# Substitutions in an antibody Fv designed against a Sulfobacillus DUF2442 protein

## The starting design

The target was a DUF2442 domain-containing protein from Sulfobacillus, and the binder was an antibody Fv, numbered sequentially along each chain.

Target sequence: MHPPTRRIQRVFPIYPTYLLLEFDTGEYRIADFSAEVERGGKLFEPLKQWAFFRQVQVDEDQISIVWPNGLDVDPGVLYVESKPITIRQLMES

Starting design: VH: QVQLVQSGAEVKKPGASVKVSCKASGYTLIFAIMHWVRQAPGQRPEWMGWINVKRGITKYSQKFQDRVNLTRDTSASTVFMELINLRFEDTAIYYCIRFNPNVPWGQGTLVTVSS VL: EIVLTQSPLSLPVTLGQPASISCRSSQDVVSIGGNSQLNWFQQRPGQSPRRLIYKASNRASGVPDRFSGSGSGTDFTLRISRVEAEDIGVYYCMQDLRYPLTFGQGTRLEIK

In silico complex, binder last:
């Protein structure tokens, strides 16, 4: 179940529309934004461009992620929409 | 700039129901978890539950789970809180909240339950 | 359920003087990352609450630097270094570590 206290520690954009998320628990999860980019309409259109997509940041005041056009995503949504990543995947750098 | 604008005050009789709307202006709600909190006169705020707007999934406080229903209309950028079988103690100001910083709470909706 | 207990419940102060408000939680509110999930809200008369402090000590955007938060674990303090007339209102602590989200009783700040 979705806990209220999950917060994003770090975000790492992965080409073309994935995010690797580090939660404040140390858990890593991957989120796939391809559906939102395809169906999200005008607000999501800039996310089709990797140069824009990769500009995502964690807002330290708010512990969420944000893009330069003001699009942001609550951590609870990120948790629900992401999948856990295995230890082997994390070690393959 | 996101603002949360709620529907107007309501006066209800015990046993009735109320449905409060909360509309986000200037932004889409698709990536939001929307919370509802009420505050009875002279009392501390009380969390009622949340809705994941994208999925329509809800979580309710155990106190309210048999009487509260949270819904949304994503095309209208609006979420709704319905409370049924109203009691005198349900008299309160009801707030919709996105706990993302820099998004003010909704302005509140006074629901008065009186006979 | 995590119970938050504030003191004092009523706090009369003179303009320009400091003020301190205490919040004690019945359980530790520290996440695995070491951050205390403790927030402070200000509710001015006739307005909805606004967040002042998150994660015990971080000021929210637009909050004057005369407001500061401190503490960890179960004991937390909100300080106002110099009280101004606009600071009149009720202050609440709130924890967001566990469901249900819970608030303190509130501390009414008044200018005497």
């Amino acid at each position: 179940m979705h806990p209220p206290t999950r917060r994003i520690q770090r975000v790492f954009p992965i080409y073309p529309t994935y995010l690797l998320l580090e939660f404040d628990t140390g858990e890593y999860r991957i989120a796939d934004f391809s559906a939102e980019v395809e169906r999200g309409g005008k607000l999501f259109e800039p996310l089709k461009q990797w140069a824009f997509f990769r500009q995502v940041q964690v807002d330290e005041d708010q512990i969420s992620i944000v893009w330069p056009n003001g699009l942001d995503v609550d951590p609870g949504v990120l948790y629900v929409e992401s999948k856990p990543i295995t230890i082997r995947q994390l070690m393959e750098s | 700039q996101v603002q949360l604008v709620q529907s107007g005050a309501e006066v209800k009789k015990p046993g009735a129901s109320v449905k409060v709307s909360c509309k986000a202006s200037g932004y889409t709600l698709i990536f939001a978890i929307m919370h509802w909190v009420r505050q009875a006169p002279g009392q501390r705020p009380e969390w009622m539950g949340w809705i994941n707007v994208k999925r329509g999934i809800t979580k309710y406080s155990q106190k309210f789970q048999d009487r509260v229903n949270l819904t949304r209309d994503t095309s209208a950028s609006t979420v709704f809180m319905e409370l049924i079988n109203l009691r005198f103690e349900d008299t309160a100001i009801y707030y919709c909240i996105r706990f993302n910083p820099n998004v003010p709470w909704g302005q509140g909706t006074l629901v008065t339950v009186s006979s | 359920e995590i119970v938050l207990t504030q003191s004092p419940l009523s706090l009369p102060v003179t303009l320009g003087q400091p003020a301190s408000i205490s919040c004690r939680s019945s359980q530790d509110v520290v996440s695995i990352g070491g951050n205390s999930q403790l927030n402070w809200f200000q509710q001015r008369p006739g307005q909805s609450p606004r967040r002042l402090i998150y994660k015990a000590s971080n000021r929210a955007s637009g909050v004057p630097d005369r407001f500061s938060g401190s503490g960890s674990g179960t004991d937390f303090t909100l300080r106002i270094s110099r009280v101004e007339a606009e600071d009149i209102g009720v202050y609440y602590c709130m924890q967001d570590l566990r469901y249900p989200l819970t608030f303190g009783q509130g501390t009414r700040l008044e200018i005497k």

Heavy-chain CDR-H1 lay against a largely hydrophobic patch, with F31 packed among target F33, F44, L71 and V73. Basic residues of CDR-H2 and CDR-H3 paired with target E36, E81, D72 and D74. Light-chain CDR-L3 ran along the target's N-terminal segment, from H2 to R7. All structures and binding effects described here were computed and would need experimental confirmation.

## Heavy-chain K to N at position 54; light-chain Y to H at 54 and Y to M at 99

Heavy-chain K54 formed salt bridges with target E36 and E81, light-chain Y54 contacted target D61, and light-chain Y99 lay along target H2 to P4. After all three were substituted, predicted affinity decreased relative to the starting design. No reliable pose emerged, and the loss could not be assigned to any one substitution.

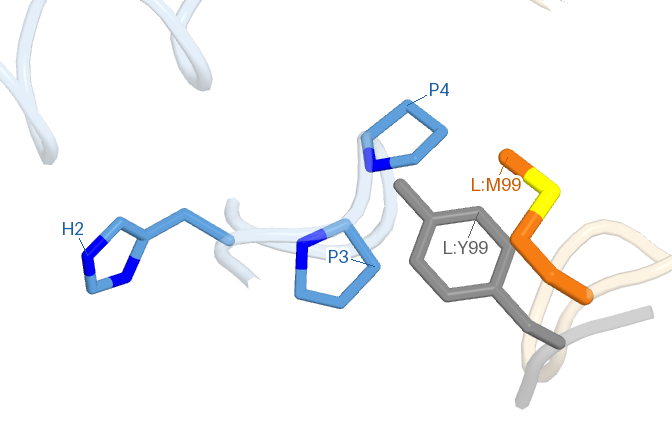
Light-chain Y to M at position 99 near target H2, P3 and P4, with the old side chain gray, the new one orange and target residues blue. These views use one predicted model apiece and draw its polar contacts as dashes; a bond that most other predictions lack is treated as absent in the text.

## Heavy-chain R to Y at position 55

In CDR-H2, R55 formed a salt bridge with E81 on a target helix. Applied to the running best, tyrosine strongly disfavored predicted binding. The complex could not be modelled confidently, plausibly because a neutral ring cannot replace the charge pairing.

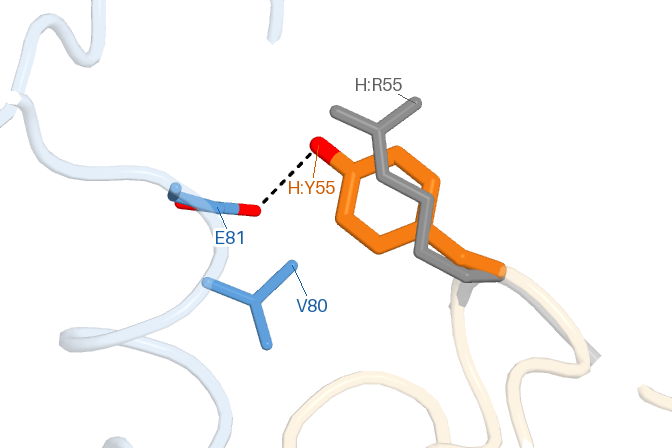
Heavy-chain R to Y at position 55, with target V80 and E81.

## Heavy-chain T to L at position 28

T28 of CDR-H1 rested against target L43. With leucine there, the net result was essentially unaffected predicted binding. The larger side chain also reached target F44, while light-chain Q37 lost its hydrogen bond to target R7, so gain and loss may have cancelled. Threonine was retained.

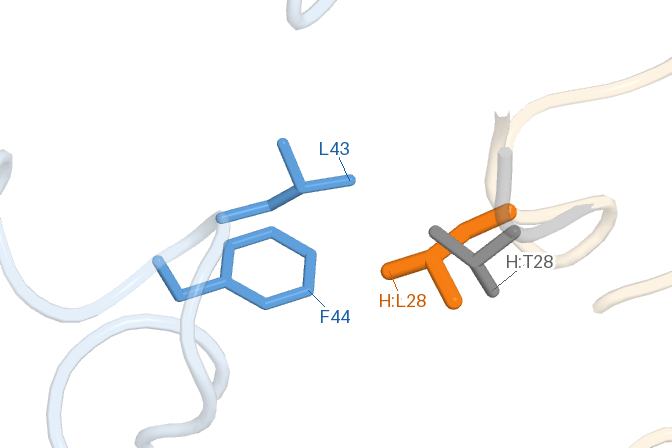
Heavy-chain T to L at position 28, with target L43 and F44.

## Light-chain S to R at position 31

S31 of CDR-L1 had no persistent contact with the target. Introducing arginine did not appreciably change predicted binding. It bonded to the target T5 backbone and paired with D24, but heavy-chain W50 and light-chain Y99 lost contacts with target H2, perhaps offsetting the gain. Serine was retained.

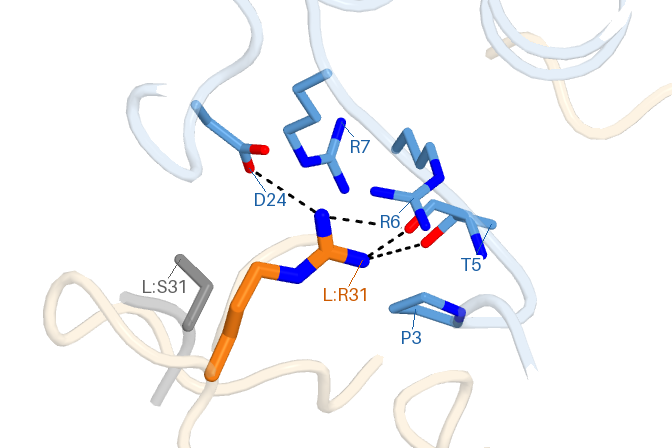
Light-chain S to R at position 31, with target T5, R7 and D24.

## Heavy-chain K to L at position 54

Besides its salt bridges to target E36 and E81, K54 packed against E81. The leucine variant was predicted to engage the target more strongly than the running best did, and was carried forward. Leucine kept the packing but gave up the salt bridges, and contacts elsewhere with target H2 and R7 disappeared. The contacts did not explain the gain, although leucine may be cheaper to bury than a charged lysine.

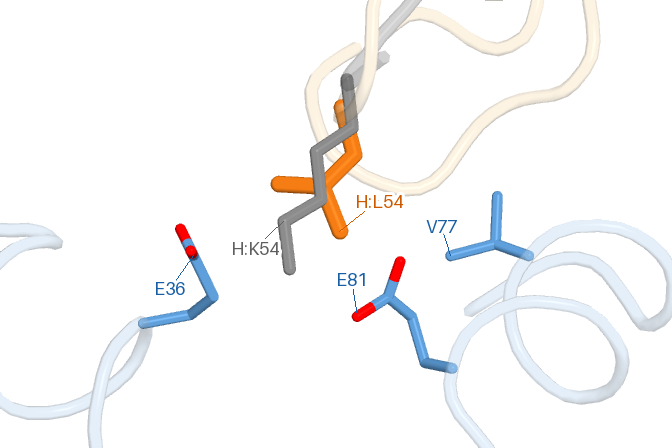
Heavy-chain K to L at position 54, with target E36, V77 and E81.

## Heavy-chain F to R at position 99

F99 of CDR-H3 only grazed target I63. In the arginine variant, predicted recognition improved, making this the running best. R99 packed against target T5 and I63 and hydrogen-bonded to the R6 backbone, while the light chain gained contacts with target R7 and T25. A long side chain with a hydrogen-bonding tip apparently suited this site, despite the like charge of target R7 and some lost packing by neighboring CDR-H3 residues.

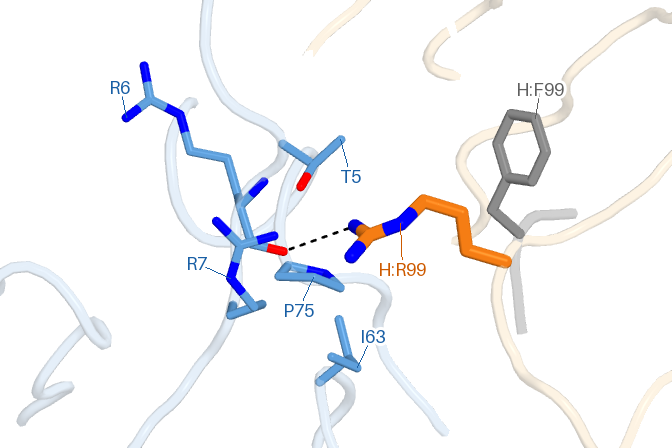
Heavy-chain F to R at position 99, with target T5, R6, R7 and I63.

## Light-chain I to L at position 32, D to Q at 96 and L to F at 97

I32 packed against target D24 and T25. In CDR-L3, D96 made backbone hydrogen bonds with target T5 and R7, and L97 with T5. Following the three substitutions, predicted affinity decreased sharply. No dependable pose remained; bulkier side chains may have disturbed the backbone pairing, but their effects were not separated.

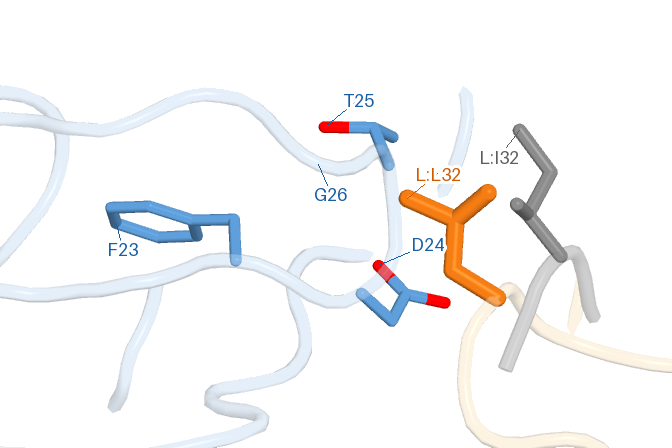
Light-chain I to L at position 32, laid onto the earlier design's pose, with target D24 and T25.

## Heavy-chain L to F at position 54 and N to Y at 100; light-chain L to R at 97

Heavy-chain L54 lay against target E81, heavy-chain N100 brushed target D59, S64 and D72, and light-chain L97 bonded to target T5. Together, the substitutions strongly disfavored predicted binding and left the pose uncertain. Each added bulk, so crowding was possible, though none could be singled out.

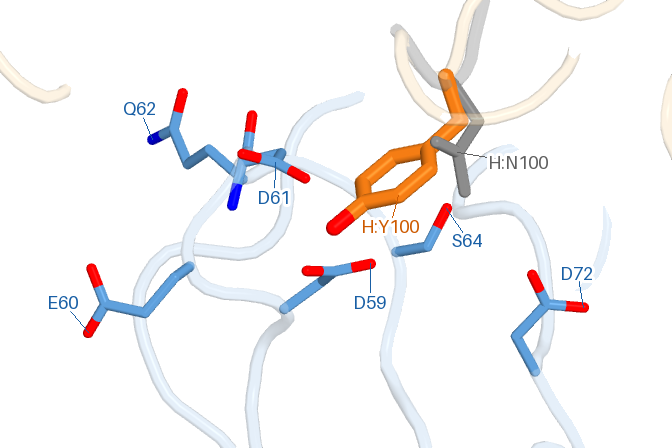
Heavy-chain N to Y at position 100, laid onto the earlier design's pose, with target D59, S64 and D72.

## Light-chain L to A at position 97

L97 held target T5 through backbone hydrogen bonds. The outcome with alanine was much poorer predicted binding, without a credible pose. Alanine can make the same backbone bonds, so the leucine side chain probably helped position the loop.

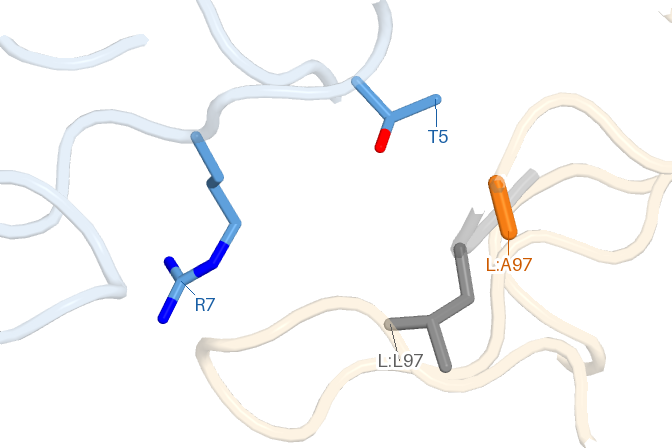
Light-chain L to A at position 97, with target T5 and R7.

## Light-chain Y to R at position 99

Y99 of CDR-L3 packed along target P3, P4 and T5 and made backbone hydrogen bonds with H2 and P3. Arginine was predicted to hurt binding severely, and no reliable pose was found. A flexible, charged side chain may have been a poor match for the proline rings.

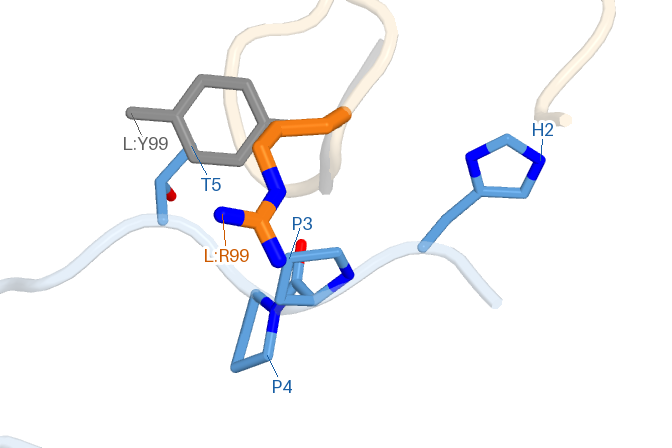
Light-chain Y to R at position 99, laid onto the earlier design's pose, with target H2 to T5.

## Light-chain Y to G at position 99

Glycine removed the side chain that lay along target P3 to T5. This variant was predicted to engage the target far less strongly than the running best did. Its pose was unresolved, consistent with lost packing and a more flexible loop.

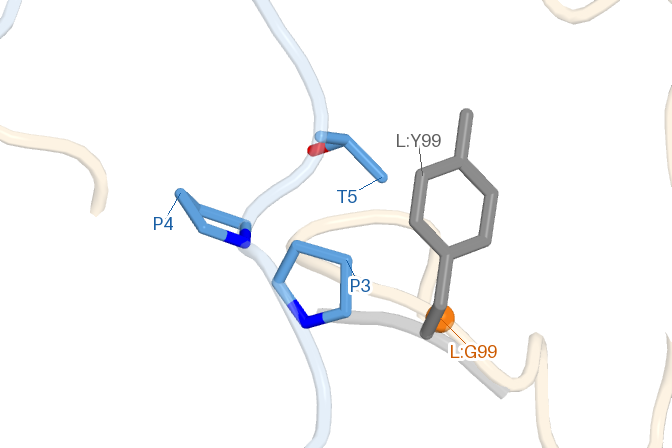
Light-chain Y to G at position 99, laid onto the earlier design's pose, with target P3, P4 and T5.

## Light-chain Y to F at position 99

Phenylalanine kept the ring that contacted the target prolines and removed only the hydroxyl. Predicted recognition was far poorer than in the running best, with no trustworthy pose. The position thus appeared to need tyrosine specifically, although its contacts did not explain why.

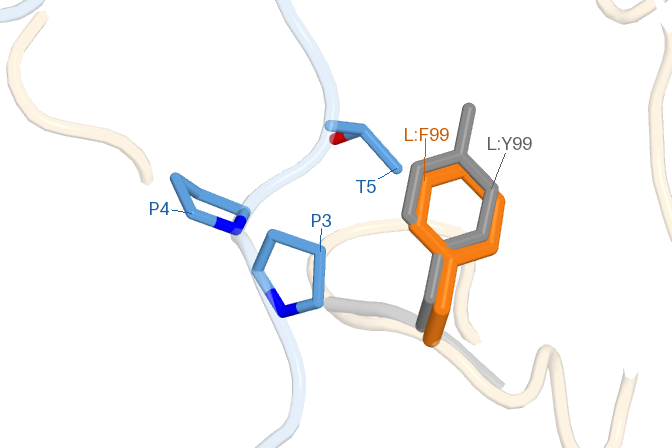
Light-chain Y to F at position 99, laid onto the earlier design's pose, with target P3, P4 and T5.

## Heavy-chain R to Y at position 99; light-chain Y to D at 54 and D to N at 96

Heavy-chain R99 contacted target T5, R6 and I63, light-chain framework residue Y54 packed against target D61, and light-chain D96 bonded to target T5 and R7. With all three substituted, predicted affinity decreased markedly. The new tyrosine packed against target T5 and P75 without bonding to R6, the aspartate no longer met D61, and the asparagine bonded only to T5. Any of these losses could have contributed.

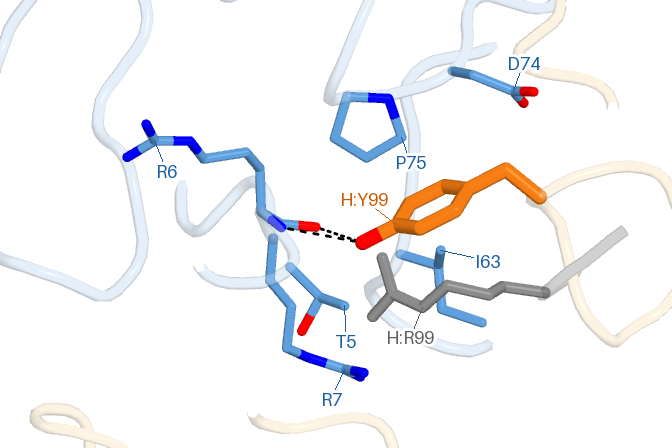
Heavy-chain R to Y at position 99, with target T5, R6, I63 and P75.

## Heavy-chain R to T at position 98

R98 of CDR-H3 formed salt bridges with target D72 and D74. Applied to the running best, threonine strongly disfavored predicted binding. No confident model resulted, probably because a short, neutral side chain left both carboxylates without their partner.

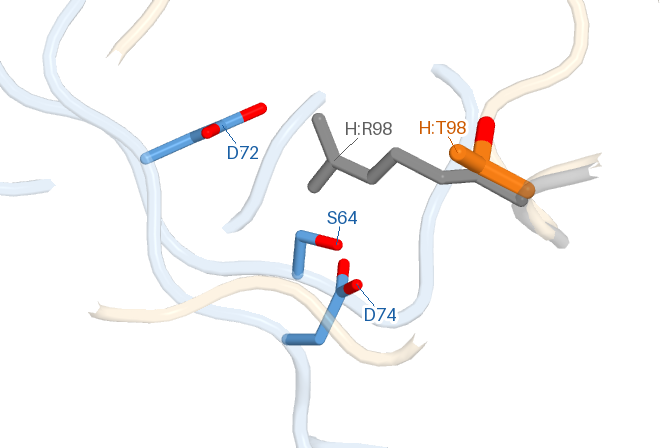
Heavy-chain R to T at position 98, laid onto the earlier design's pose, with target D72 and D74.

## Heavy-chain A to K at position 32 and R to F at 55; light-chain R to I at 98

Heavy-chain A32 lightly touched target D74 and V77, heavy-chain R55 paired with target E81, and light-chain R98 skimmed target H2 to T5. The combination gave much poorer predicted binding and an undefined pose. Losing the E81 salt bridge may have sufficed, as with tyrosine at position 55, but the other substitutions could also have contributed.

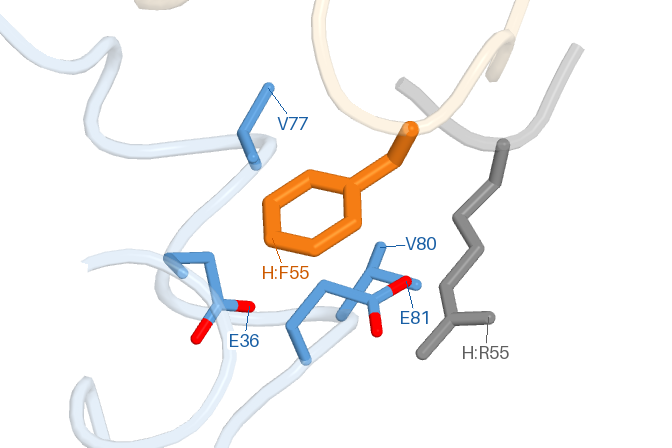
Heavy-chain R to F at position 55, with target E36, V77, V80 and E81.

## Heavy-chain L to V at position 54

L54 packed against target E81. Shortening it to valine was predicted to hurt binding greatly. The pose shifted: valine met target P3, D74 and V77, and heavy-chain F31 and I33 lost their backbone hydrogen bonds to D74. Leucine's length and shape, rather than hydrophobicity alone, therefore seemed to matter.

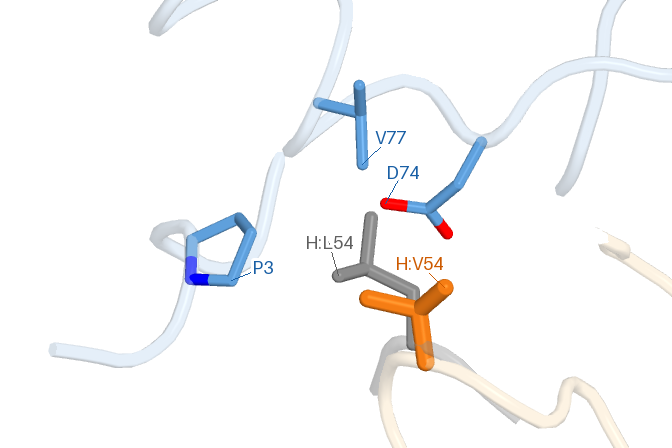
Heavy-chain L to V at position 54, with the old binder laid onto the new pose and target P3, D74 and V77.

## Heavy-chain N to R at position 100; light-chain Q to R at 37 and R to Y at 98

Heavy-chain N100 had marginal contact with target D59, S64 and D72, light-chain Q37 packed against target R7, and light-chain R98 skimmed the target's N-terminal segment. The triple variant was predicted to engage the target far more strongly than the running best did, and replaced it.

Heavy-chain R100 formed salt bridges with target D59, D61 and D72. Light-chain R37 bonded to the target D61 backbone while still lying against the like-charged R7, and light-chain Y98 packed against target H2 and P4. Charge complementarity at the acidic cluster and ring packing at the N-terminus were both plausible contributors, but neither was tested alone.

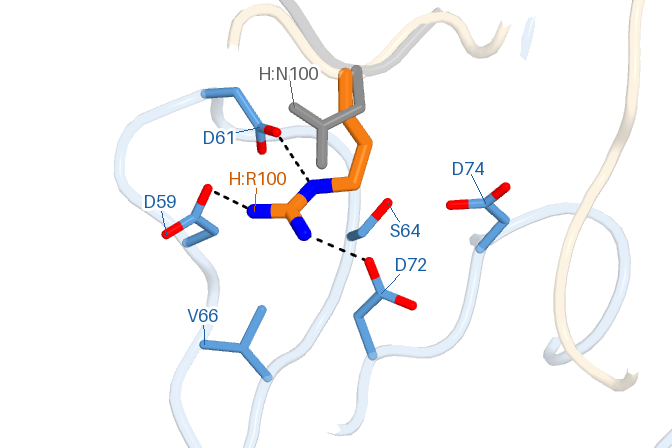
Heavy-chain N to R at position 100, with target D59, D61, S64 and D72.

## Light-chain R to Y at position 37

R37 of CDR-L1 lay against target R7 and bonded to the D61 backbone. In the tyrosine variant, predicted recognition was about equal to that of the running best, which was retained. Tyrosine kept the R7 packing but not the hydrogen bond, and light-chain K55 lost its bond to the target E60 backbone. Relief of charge repulsion may have balanced these losses.

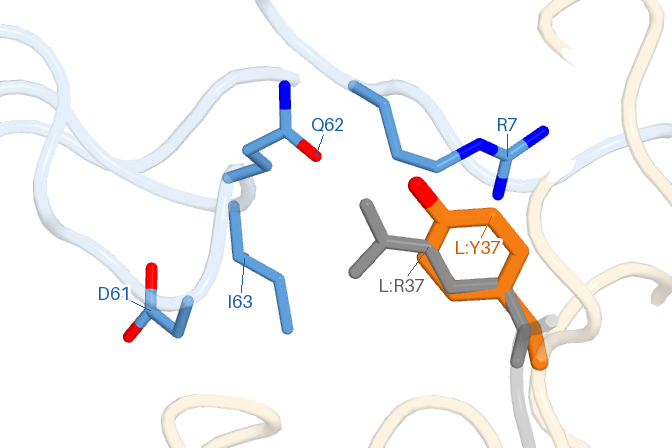
Light-chain R to Y at position 37, with target R7 and D61.

## The final design

The best design overall carried heavy-chain K to L at position 54, F to R at 99 and N to R at 100, with light-chain Q to R at 37 and R to Y at 98. Its interface was modelled confidently, and its predicted binding was far better than that of the starting design.

Final design: VH: QVQLVQSGAEVKKPGASVKVSCKASGYTLIFAIMHWVRQAPGQRPEWMGWINVLRGITKYSQKFQDRVNLTRDTSASTVFMELINLRFEDTAIYYCIRRRPNVPWGQGTLVTVSS VL: EIVLTQSPLSLPVTLGQPASISCRSSQDVVSIGGNSRLNWFQQRPGQSPRRLIYKASNRASGVPDRFSGSGSGTDFTLRISRVEAEDIGVYYCMQDLYYPLTFGQGTRLEIK

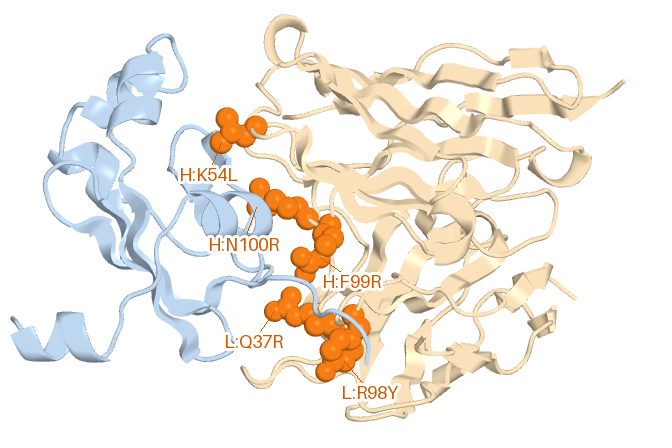
The whole final complex, with the target pale blue, the binder pale orange and side chains that differ from the start as orange spheres.

## What the predictions favored

The predictions favored arginines facing the target's acidic residues: heavy-chain R55 at E81, R98 at D72 and D74, and, as part of a combined change, R100 at D59, D61 and D72. Heavy-chain position 99 also favored arginine, which reached the target R6 backbone, whereas position 54 favored leucine against target V77 and E81. Heavy-chain F31 and I33, never varied, supplied hydrophobic packing and backbone bonds to target D74.

Along the target's N-terminal segment, the predictions favored light-chain L97 and Y99, with Y98 a possible further benefit. Heavy-chain position 28 and light-chain positions 31 and 37 tolerated the alternatives tried, without predicted gain. The changes to avoid were removing the charge at heavy-chain 55 or 98, shortening the leucine at heavy-chain 54 or light-chain 97, and replacing light-chain Y99, even with phenylalanine.